The target is a YozE SAM-like domain-containing protein from Alphaproteobacteria.

Target sequence: MSFRDYISNRQARGNPQGDFVRDAKLDPNLPDVESWAQLRAYLERNRACDGAIDAARSVWGSYVAKTRRSARSV

Starting antibody Fv, numbered sequentially along each chain: VH: EVQLVESGGGVVQPGGSLRLSCAASGFTDSGSEESWIRQAPGKGLEWVSGIRGRRSTTYYRDSVKGRFTISRDNSRKTLYLQMNSLRAEDTAVYYCARYESYRLLSKWFVYWGQGTTVTVSS VL: DIVMTQTPLSLPVTPGEPASISCRSNQDLLDEFGLYWLEWYLQKPGQSPRLLIYKASNRASGVPDRFSGSGAGTDFTLRISRVEAEDVGVYYCMQDVEEPYTFGQGTKVDIK

Folding the sequences together gives this model.
Amino acid sequence: MSFRDYISNRQARGNPQGDFVRDAKLDPNLPDVESWAQLRAYLERNRACDGAIDAARSVWGSYVAKTRRSARSV
Amino acid sequence: EVQLVESGGGVVQPGGSLRLSCAASGFTDSGSEESWIRQAPGKGLEWVSGIRGRRSTTYYRDSVKGRFTISRDNSRKTLYLQMNSLRAEDTAVYYCARYESYRLLSKWFVYWGQGTTVTVSS
Amino acid sequence: DIVMTQTPLSLPVTPGEPASISCRSNQDLLDEFGLYWLEWYLQKPGQSPRLLIYKASNRASGVPDRFSGSGAGTDFTLRISRVEAEDVGVYYCMQDVEEPYTFGQGTKVDIK
Repeated sequence: MSFRDYISNRQARGNPQGDFVRDAKLDPNLPDVESWAQLRAYLERNRACDGAIDAARSVWGSYVAKTRRSARSV
Repeated sequence: EVQLVESGGGVVQPGGSLRLSCAASGFTDSGSEESWIRQAPGKGLEWVSGIRGRRSTTYYRDSVKGRFTISRDNSRKTLYLQMNSLRAEDTAVYYCARYESYRLLSKWFVYWGQGTTVTVSS
Repeated sequence: DIVMTQTPLSLPVTPGEPASISCRSNQDLLDEFGLYWLEWYLQKPGQSPRLLIYKASNRASGVPDRFSGSGAGTDFTLRISRVEAEDVGVYYCMQDVEEPYTFGQGTKVDIK
């Protein structure tokens, strides 16, 4: 499952992480990133504010955790 | 409503100093990148200096290096430009600009203040 | 430094007709993610600049759809499909792919 797929399916709640998810769903230029470092570099290049970068790190952590949890259940 | 307000402009003799301020309101976060851009009377826009990222890395056009210092106070959400050794060619309206994305609907935004006037004359 | 060259520098227009402004750079404006960092601004008389187009072709929020941007590499164009009287002012292109950021000279658009 790619990060873009995770973002497409993730509920955007009323918190900073949800704000990031909502923005990421609408970003036509979001690349297929394979690491936090790649995602952070993209957001920094695009001058994302510090709060958005912090929220993105948290959302990335949830994505990785879900991917690991799904792999163990198989 | 978000707003940027510049202040600190004035009339100064060549060799003098001024400190410009840009107060940001209506923003919930520190800016990721902020810049000073100037416009001499009857001329086009010219980028002067920028400050970027959590480490507040600074950048300058060559003609102001060593004379101007950009800084910011994230707790007060204020951007500064310390201008020393001013020259007649520094006469301009100085704008602050704030760059950001991933603030509502994934749109890339540039916010501008209304400008503050610097006049360097004998 | 990247040099940005606009043509024309003065553009008299008739309302209802199309207009185009060219912007050329002396270096490729492509970044590592495949995006072109070229913006278009409008400065109306007595006002601060306003973003029209970012990353060569994306309309900024609140910008009418009669404005469009295109181009790649070193050649970029702003097009106004049907000019309105409120579109008068000076248009600037700007690169922000690398510091120092640099503007074109400006194109003054005015009613004939």

All structures and outcomes here are computed predictions, not measurements.

What happens when the starting design takes heavy R52Y and S101T with light D31S and F33T?

Prediction: It ranks far worse, and the model cannot place it confidently. Light D31 had formed a salt bridge with target R45, while light F33 lay against target P31, A41 and Y42. Losing that charge and ring may hurt, though the heavy substitutions could share the blame.

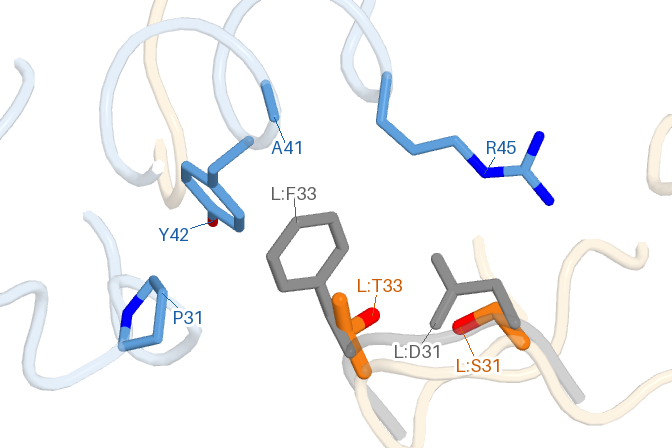
Light F33T and D31S overlaid on the earlier pose, with old side chains gray, new ones orange, and target P31, A41, Y42 and R45 blue. Only one of the repeated predictions is pictured each time, with dashes for its possible hydrogen bonds; some don't hold up in repeat predictions, and the text doesn't count them.

What does heavy S101Q do alone?

Prediction: Predicted affinity is about the same. Serine grazes target R47, A48 and C49, and the longer glutamine adds only a faint contact with target N46.

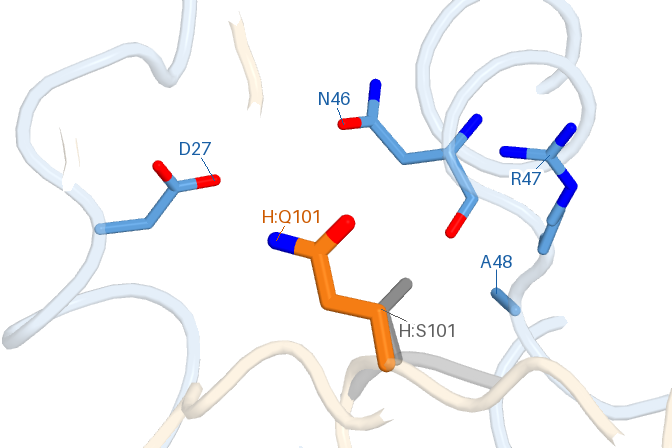
Heavy S101Q beside target D27, N46, R47 and A48.

How about heavy Y102F and L104E with light N58Y?

Prediction: The ranking hardly moves. Light Y58 rests against target P28 and N29 and hydrogen-bonds to the latter, but heavy 104 loses its backbone hydrogen bond to target D23, and heavy F102 makes no lasting contact. Gain and loss may cancel.

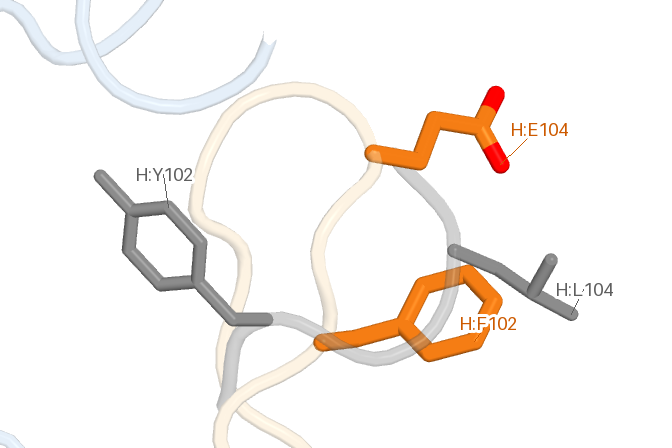
Heavy Y102F and L104E, with the old binder overlaid on the new pose.

Where do heavy E33L, R54E, S101T and Y102W lead?

Prediction: This is a poorer predicted binder, with no reliable pose. Heavy E33 had paired with target R47, and heavy R54 with target D50 and D54. Removing one charge and reversing the other plausibly spoils these salt bridges.

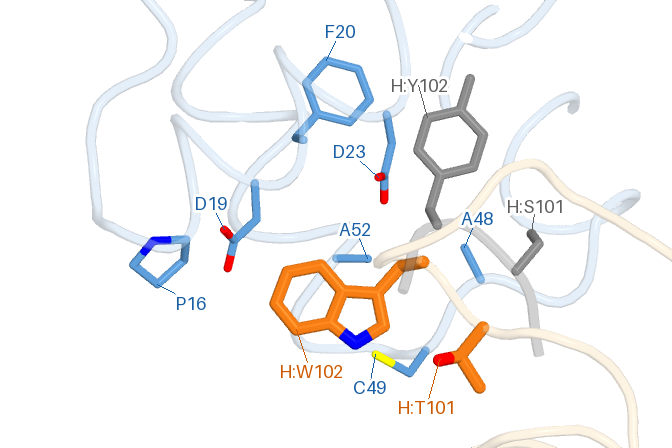
Heavy Y102W and S101T with target P16, D19, F20, D23, A48, C49 and A52.

What comes of heavy R52W, S101N and R103T?

Prediction: The design ranks about level with the start. Heavy W52 replaces a like-charge encounter with packing against target E44 and R47. Heavy N101 hydrogen-bonds to the backbone of target N46 and C49, and heavy T103 to target D23. These contacts look helpful and leave the flat result unexplained.

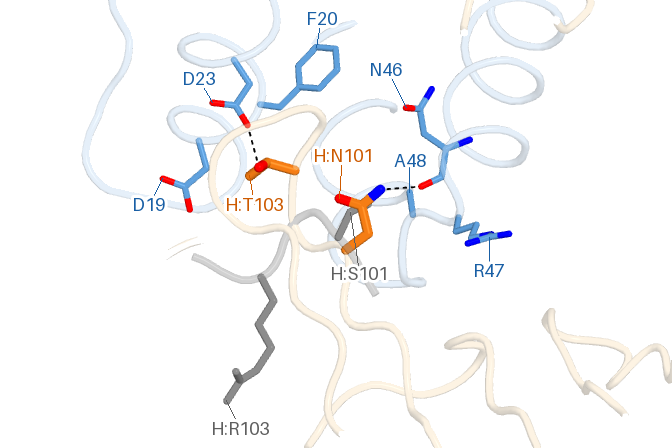
Heavy S101N and R103T, old binder overlaid on the new pose, with target D19, F20, D23, N46, R47 and A48.

How does light K55Y fare?

Prediction: It is less likely to bind, by the model, and its placement is uncertain. The lysine had hydrogen-bonded to target N46, a contact that a stiff, bulky ring may be unable to reproduce.

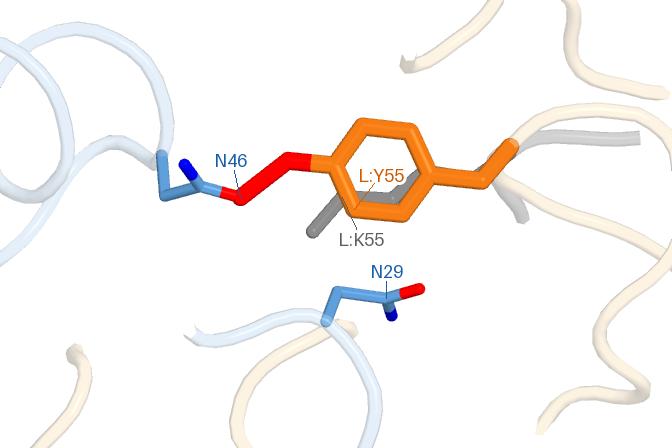
Light K55Y near target N29 and N46.

What if the starting design takes heavy S101Q and L105R with light F33Y and L35F?

Prediction: Predicted affinity increases, making this the best design so far. Light Y33 keeps a ring against target P31 and Y42, reaches R45, and makes a backbone hydrogen bond to N29. Light F35 extends from target N29 to Y42 and N46. Heavy Q101 bonds backbone to backbone with target R47, while heavy 105 still only brushes D23. Since S101Q alone changed little, broader aromatic packing is a plausible but unproven explanation.

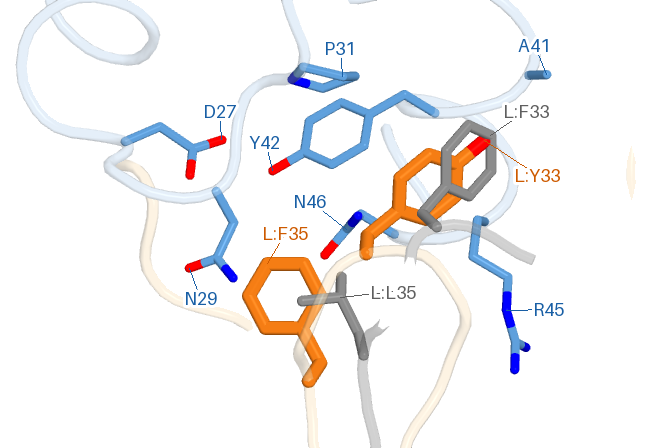
Light F33Y and L35F with target D27, N29, P31, A41, Y42, R45 and N46.

Building on that, what do heavy R55E and Y102R with light E99F do?

Prediction: The design is predicted to bind more tightly, and all three substitutions carry forward. Heavy 55, previously unengaged, forms a salt bridge with target R40, despite the like charge of target E44 nearby. Heavy R102 skims target C49 and A52, and light 99 still has no stable contact. The unchanged heavy R103 also gains a salt bridge with target D23, so better charge pairing may be responsible.

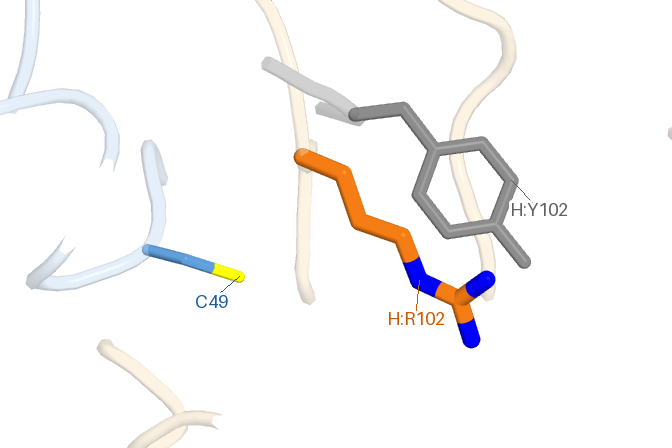
Heavy Y102R beside target C49.

What is the effect of light D96Y?

Prediction: Predicted affinity decreases. The backbone hydrogen bond to target R45 survives, but the salt bridge with target R47 becomes mere packing, and light Y101 loses its hydrogen bond to that arginine. Although light E39 picks up a salt bridge to it, an acid at light 96 seems the better partner.

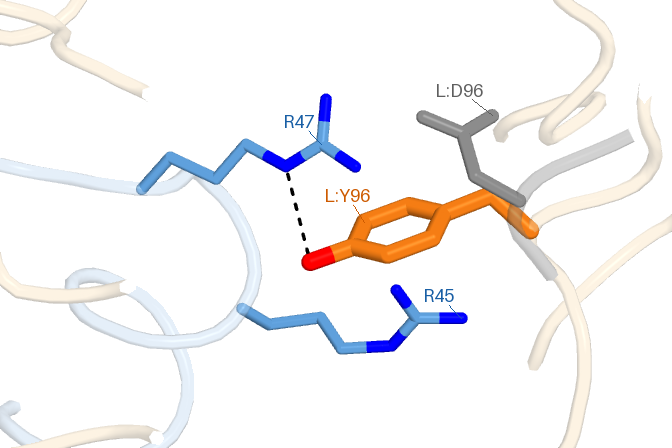
Light D96Y with target R45 and R47.

And heavy D29S and R103G with light E32D?

Prediction: This ranks worse than the best design so far. Heavy 29 gives up its packing on target C49 and its hydrogen bond to the G51 backbone. Glycine at heavy 103 cannot keep the salt bridges to target D19 and D23. Light 32 has no persistent contact either way, so the heavy substitutions are the likelier cause.

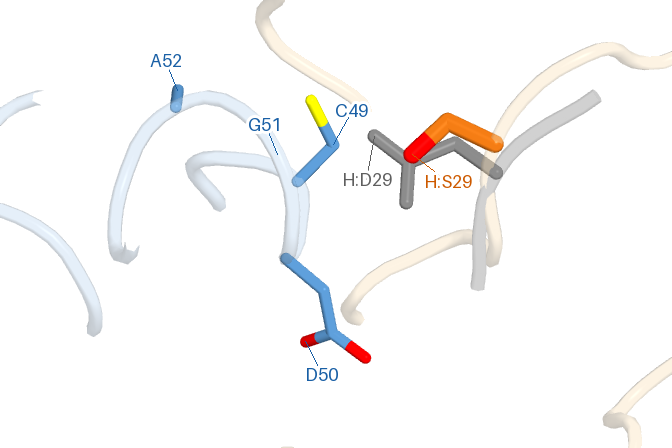
Heavy D29S with target C49, D50, G51 and A52.

What does heavy R105Y change?

Prediction: Predicted affinity stays roughly level, so the arginine remains. It lies against target D23, L26 and D27, whereas tyrosine spreads across F20, D23, A24, D27, Y42 and L43. Meanwhile, hydrogen bonds from heavy S32 and Q101 to target A48 and R47 disappear, perhaps offsetting the wider packing.

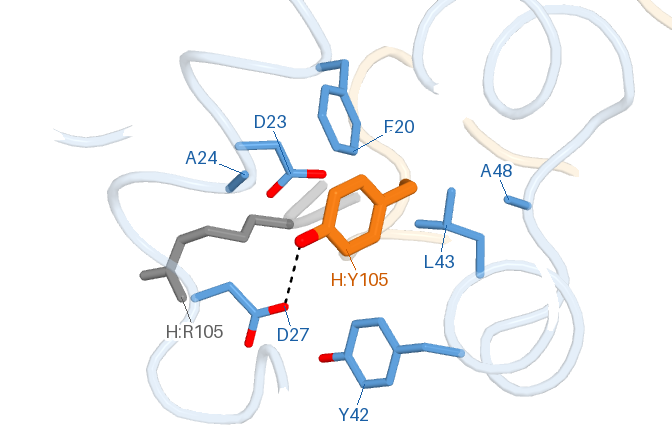
Heavy R105Y, old binder overlaid on the new pose, with target F20, D23, A24, D27, Y42, L43 and A48.

How do heavy S30G, Y99A and Q101T combine with light D96E?

Prediction: The result is far less likely to bind, by the model, with no dependable pose. Heavy Y99, heavy Q101 and light D96 had all engaged target R47, and heavy S30 had touched D50. Disturbing so much around one arginine may explain the drop.

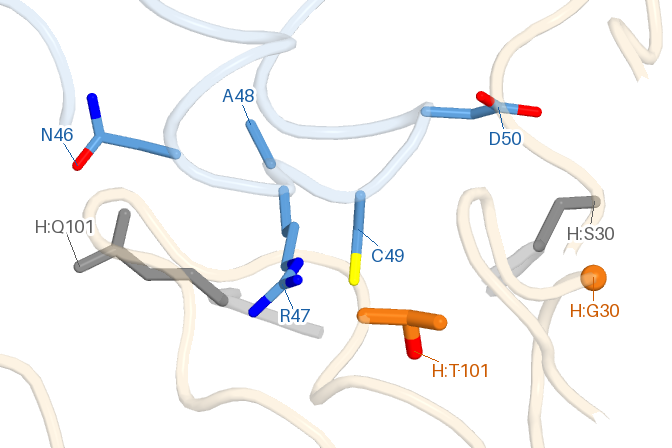
Heavy Q101T and S30G overlaid on the earlier pose, with target N46, R47, A48, C49 and D50.

What about light V97L?

Prediction: It is a better predicted binder and becomes the best design so far. Valine had only grazed target R45, while leucine makes a backbone hydrogen bond to it, restoring a contact from the starting design. Light W37 loses its packing against target N46. Because the bond uses the main chain, leucine may help indirectly by positioning the loop.

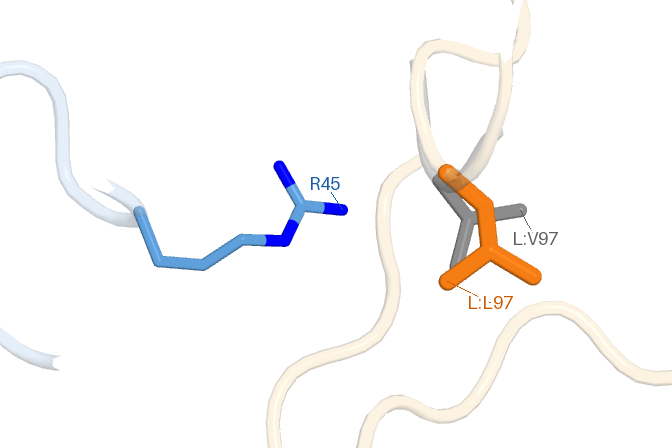
Light V97L beside target R45.

What follows from heavy R54N?

Prediction: The design is predicted to bind more weakly. Arginine had formed salt bridges with target D50 and D54 and hydrogen-bonded to the D50 backbone. The shorter, neutral asparagine only brushes target R40, E44 and D50, suggesting that this acidic patch needs reach and positive charge.

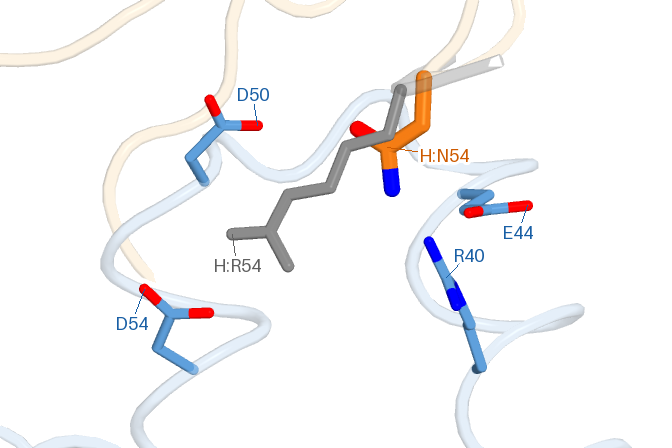
Heavy R54N with target R40, E44, D50 and D54.

How does a design with heavy D29F, S32P and R103G plus light D31K compare?

Prediction: It ranks far worse, and no trustworthy pose emerges. Heavy D29 had held target C49 and G51, and heavy R103 had paired with D19 and D23. Proline may also distort its loop, and light K31 could repel target R45, but these effects cannot be separated.

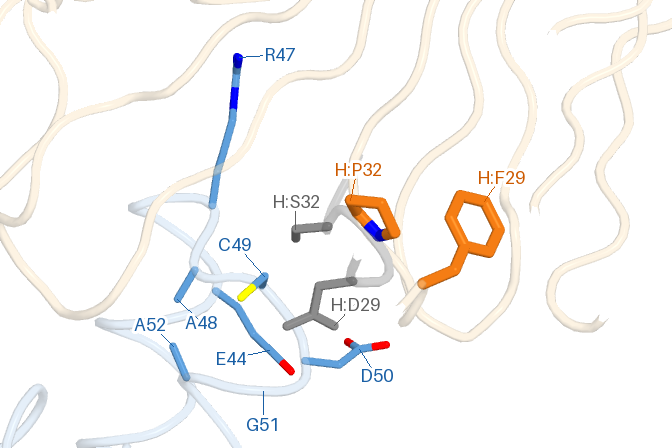
Heavy D29F and S32P with target E44, R47, A48, C49, D50, G51 and A52.

What happens with heavy S30F, R102K and R103I plus light K55T?

Prediction: Predicted affinity decreases sharply. Heavy 30 loses its backbone hydrogen bond with target D50, heavy 103 its salt bridges with D19 and D23, and light 55 its hydrogen bond to N46. Heavy 102 had little contact to lose. Losses across the interface probably add up.

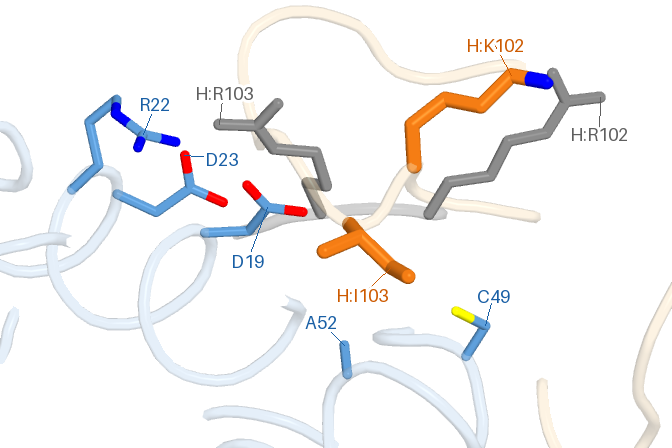
Heavy R103I and R102K with target D19, R22, D23, C49 and A52.

The best design overall carries heavy R55E, S101Q, Y102R and L105R with light F33Y, L35F, V97L and E99F. It ranks far better than the start, and its predicted interface is moderately confident.

Final design: VH: EVQLVESGGGVVQPGGSLRLSCAASGFTDSGSEESWIRQAPGKGLEWVSGIRGRESTTYYRDSVKGRFTISRDNSRKTLYLQMNSLRAEDTAVYYCARYEQRRLRSKWFVYWGQGTTVTVSS VL: DIVMTQTPLSLPVTPGEPASISCRSNQDLLDEYGFYWLEWYLQKPGQSPRLLIYKASNRASGVPDRFSGSGAGTDFTLRISRVEAEDVGVYYCMQDLEFPYTFGQGTKVDIK

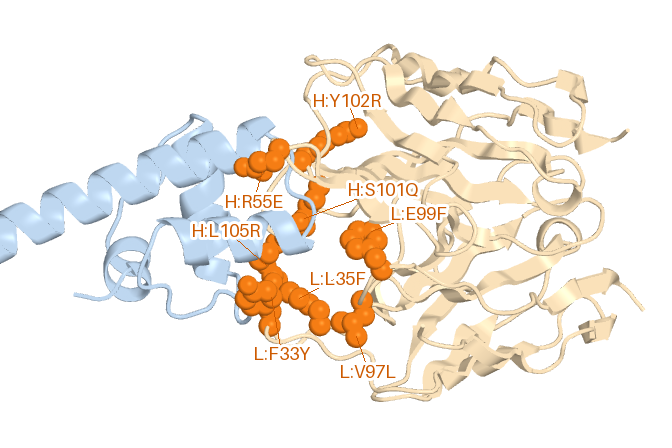
The final complex, with the target pale blue, the binder pale orange, and substituted side chains as orange spheres.

The predictions favor a binder that surrounds target R47 with acids at heavy 33 and light 96 and aromatic side chains at heavy 99, heavy 108 and light 101. Hydrogen bonds secure the same stretch of target: light K55 to N46, the light L97 backbone to R45, and the heavy Q101 backbone to R47 and C49.

Around this core, they favor complementary charges: arginine at heavy 54 for target D50 and D54, probably arginine at heavy 103 for D19 and D23 (though threonine was tolerated in one earlier combination), and possibly glutamate at heavy 55 for R40. Rings at light 33 and 35 appear to suit the surface around target N29 and Y42, as do small polar residues at heavy 29 and 30 near D50, although these were only changed in combination.

The predictions argue against trading the charged side chains at heavy 54, light 55 or light 96 for neutral ones, and against changing several partners of target R47 at once. Extra packing, as with tyrosine at heavy 105, does not by itself make a better predicted binder.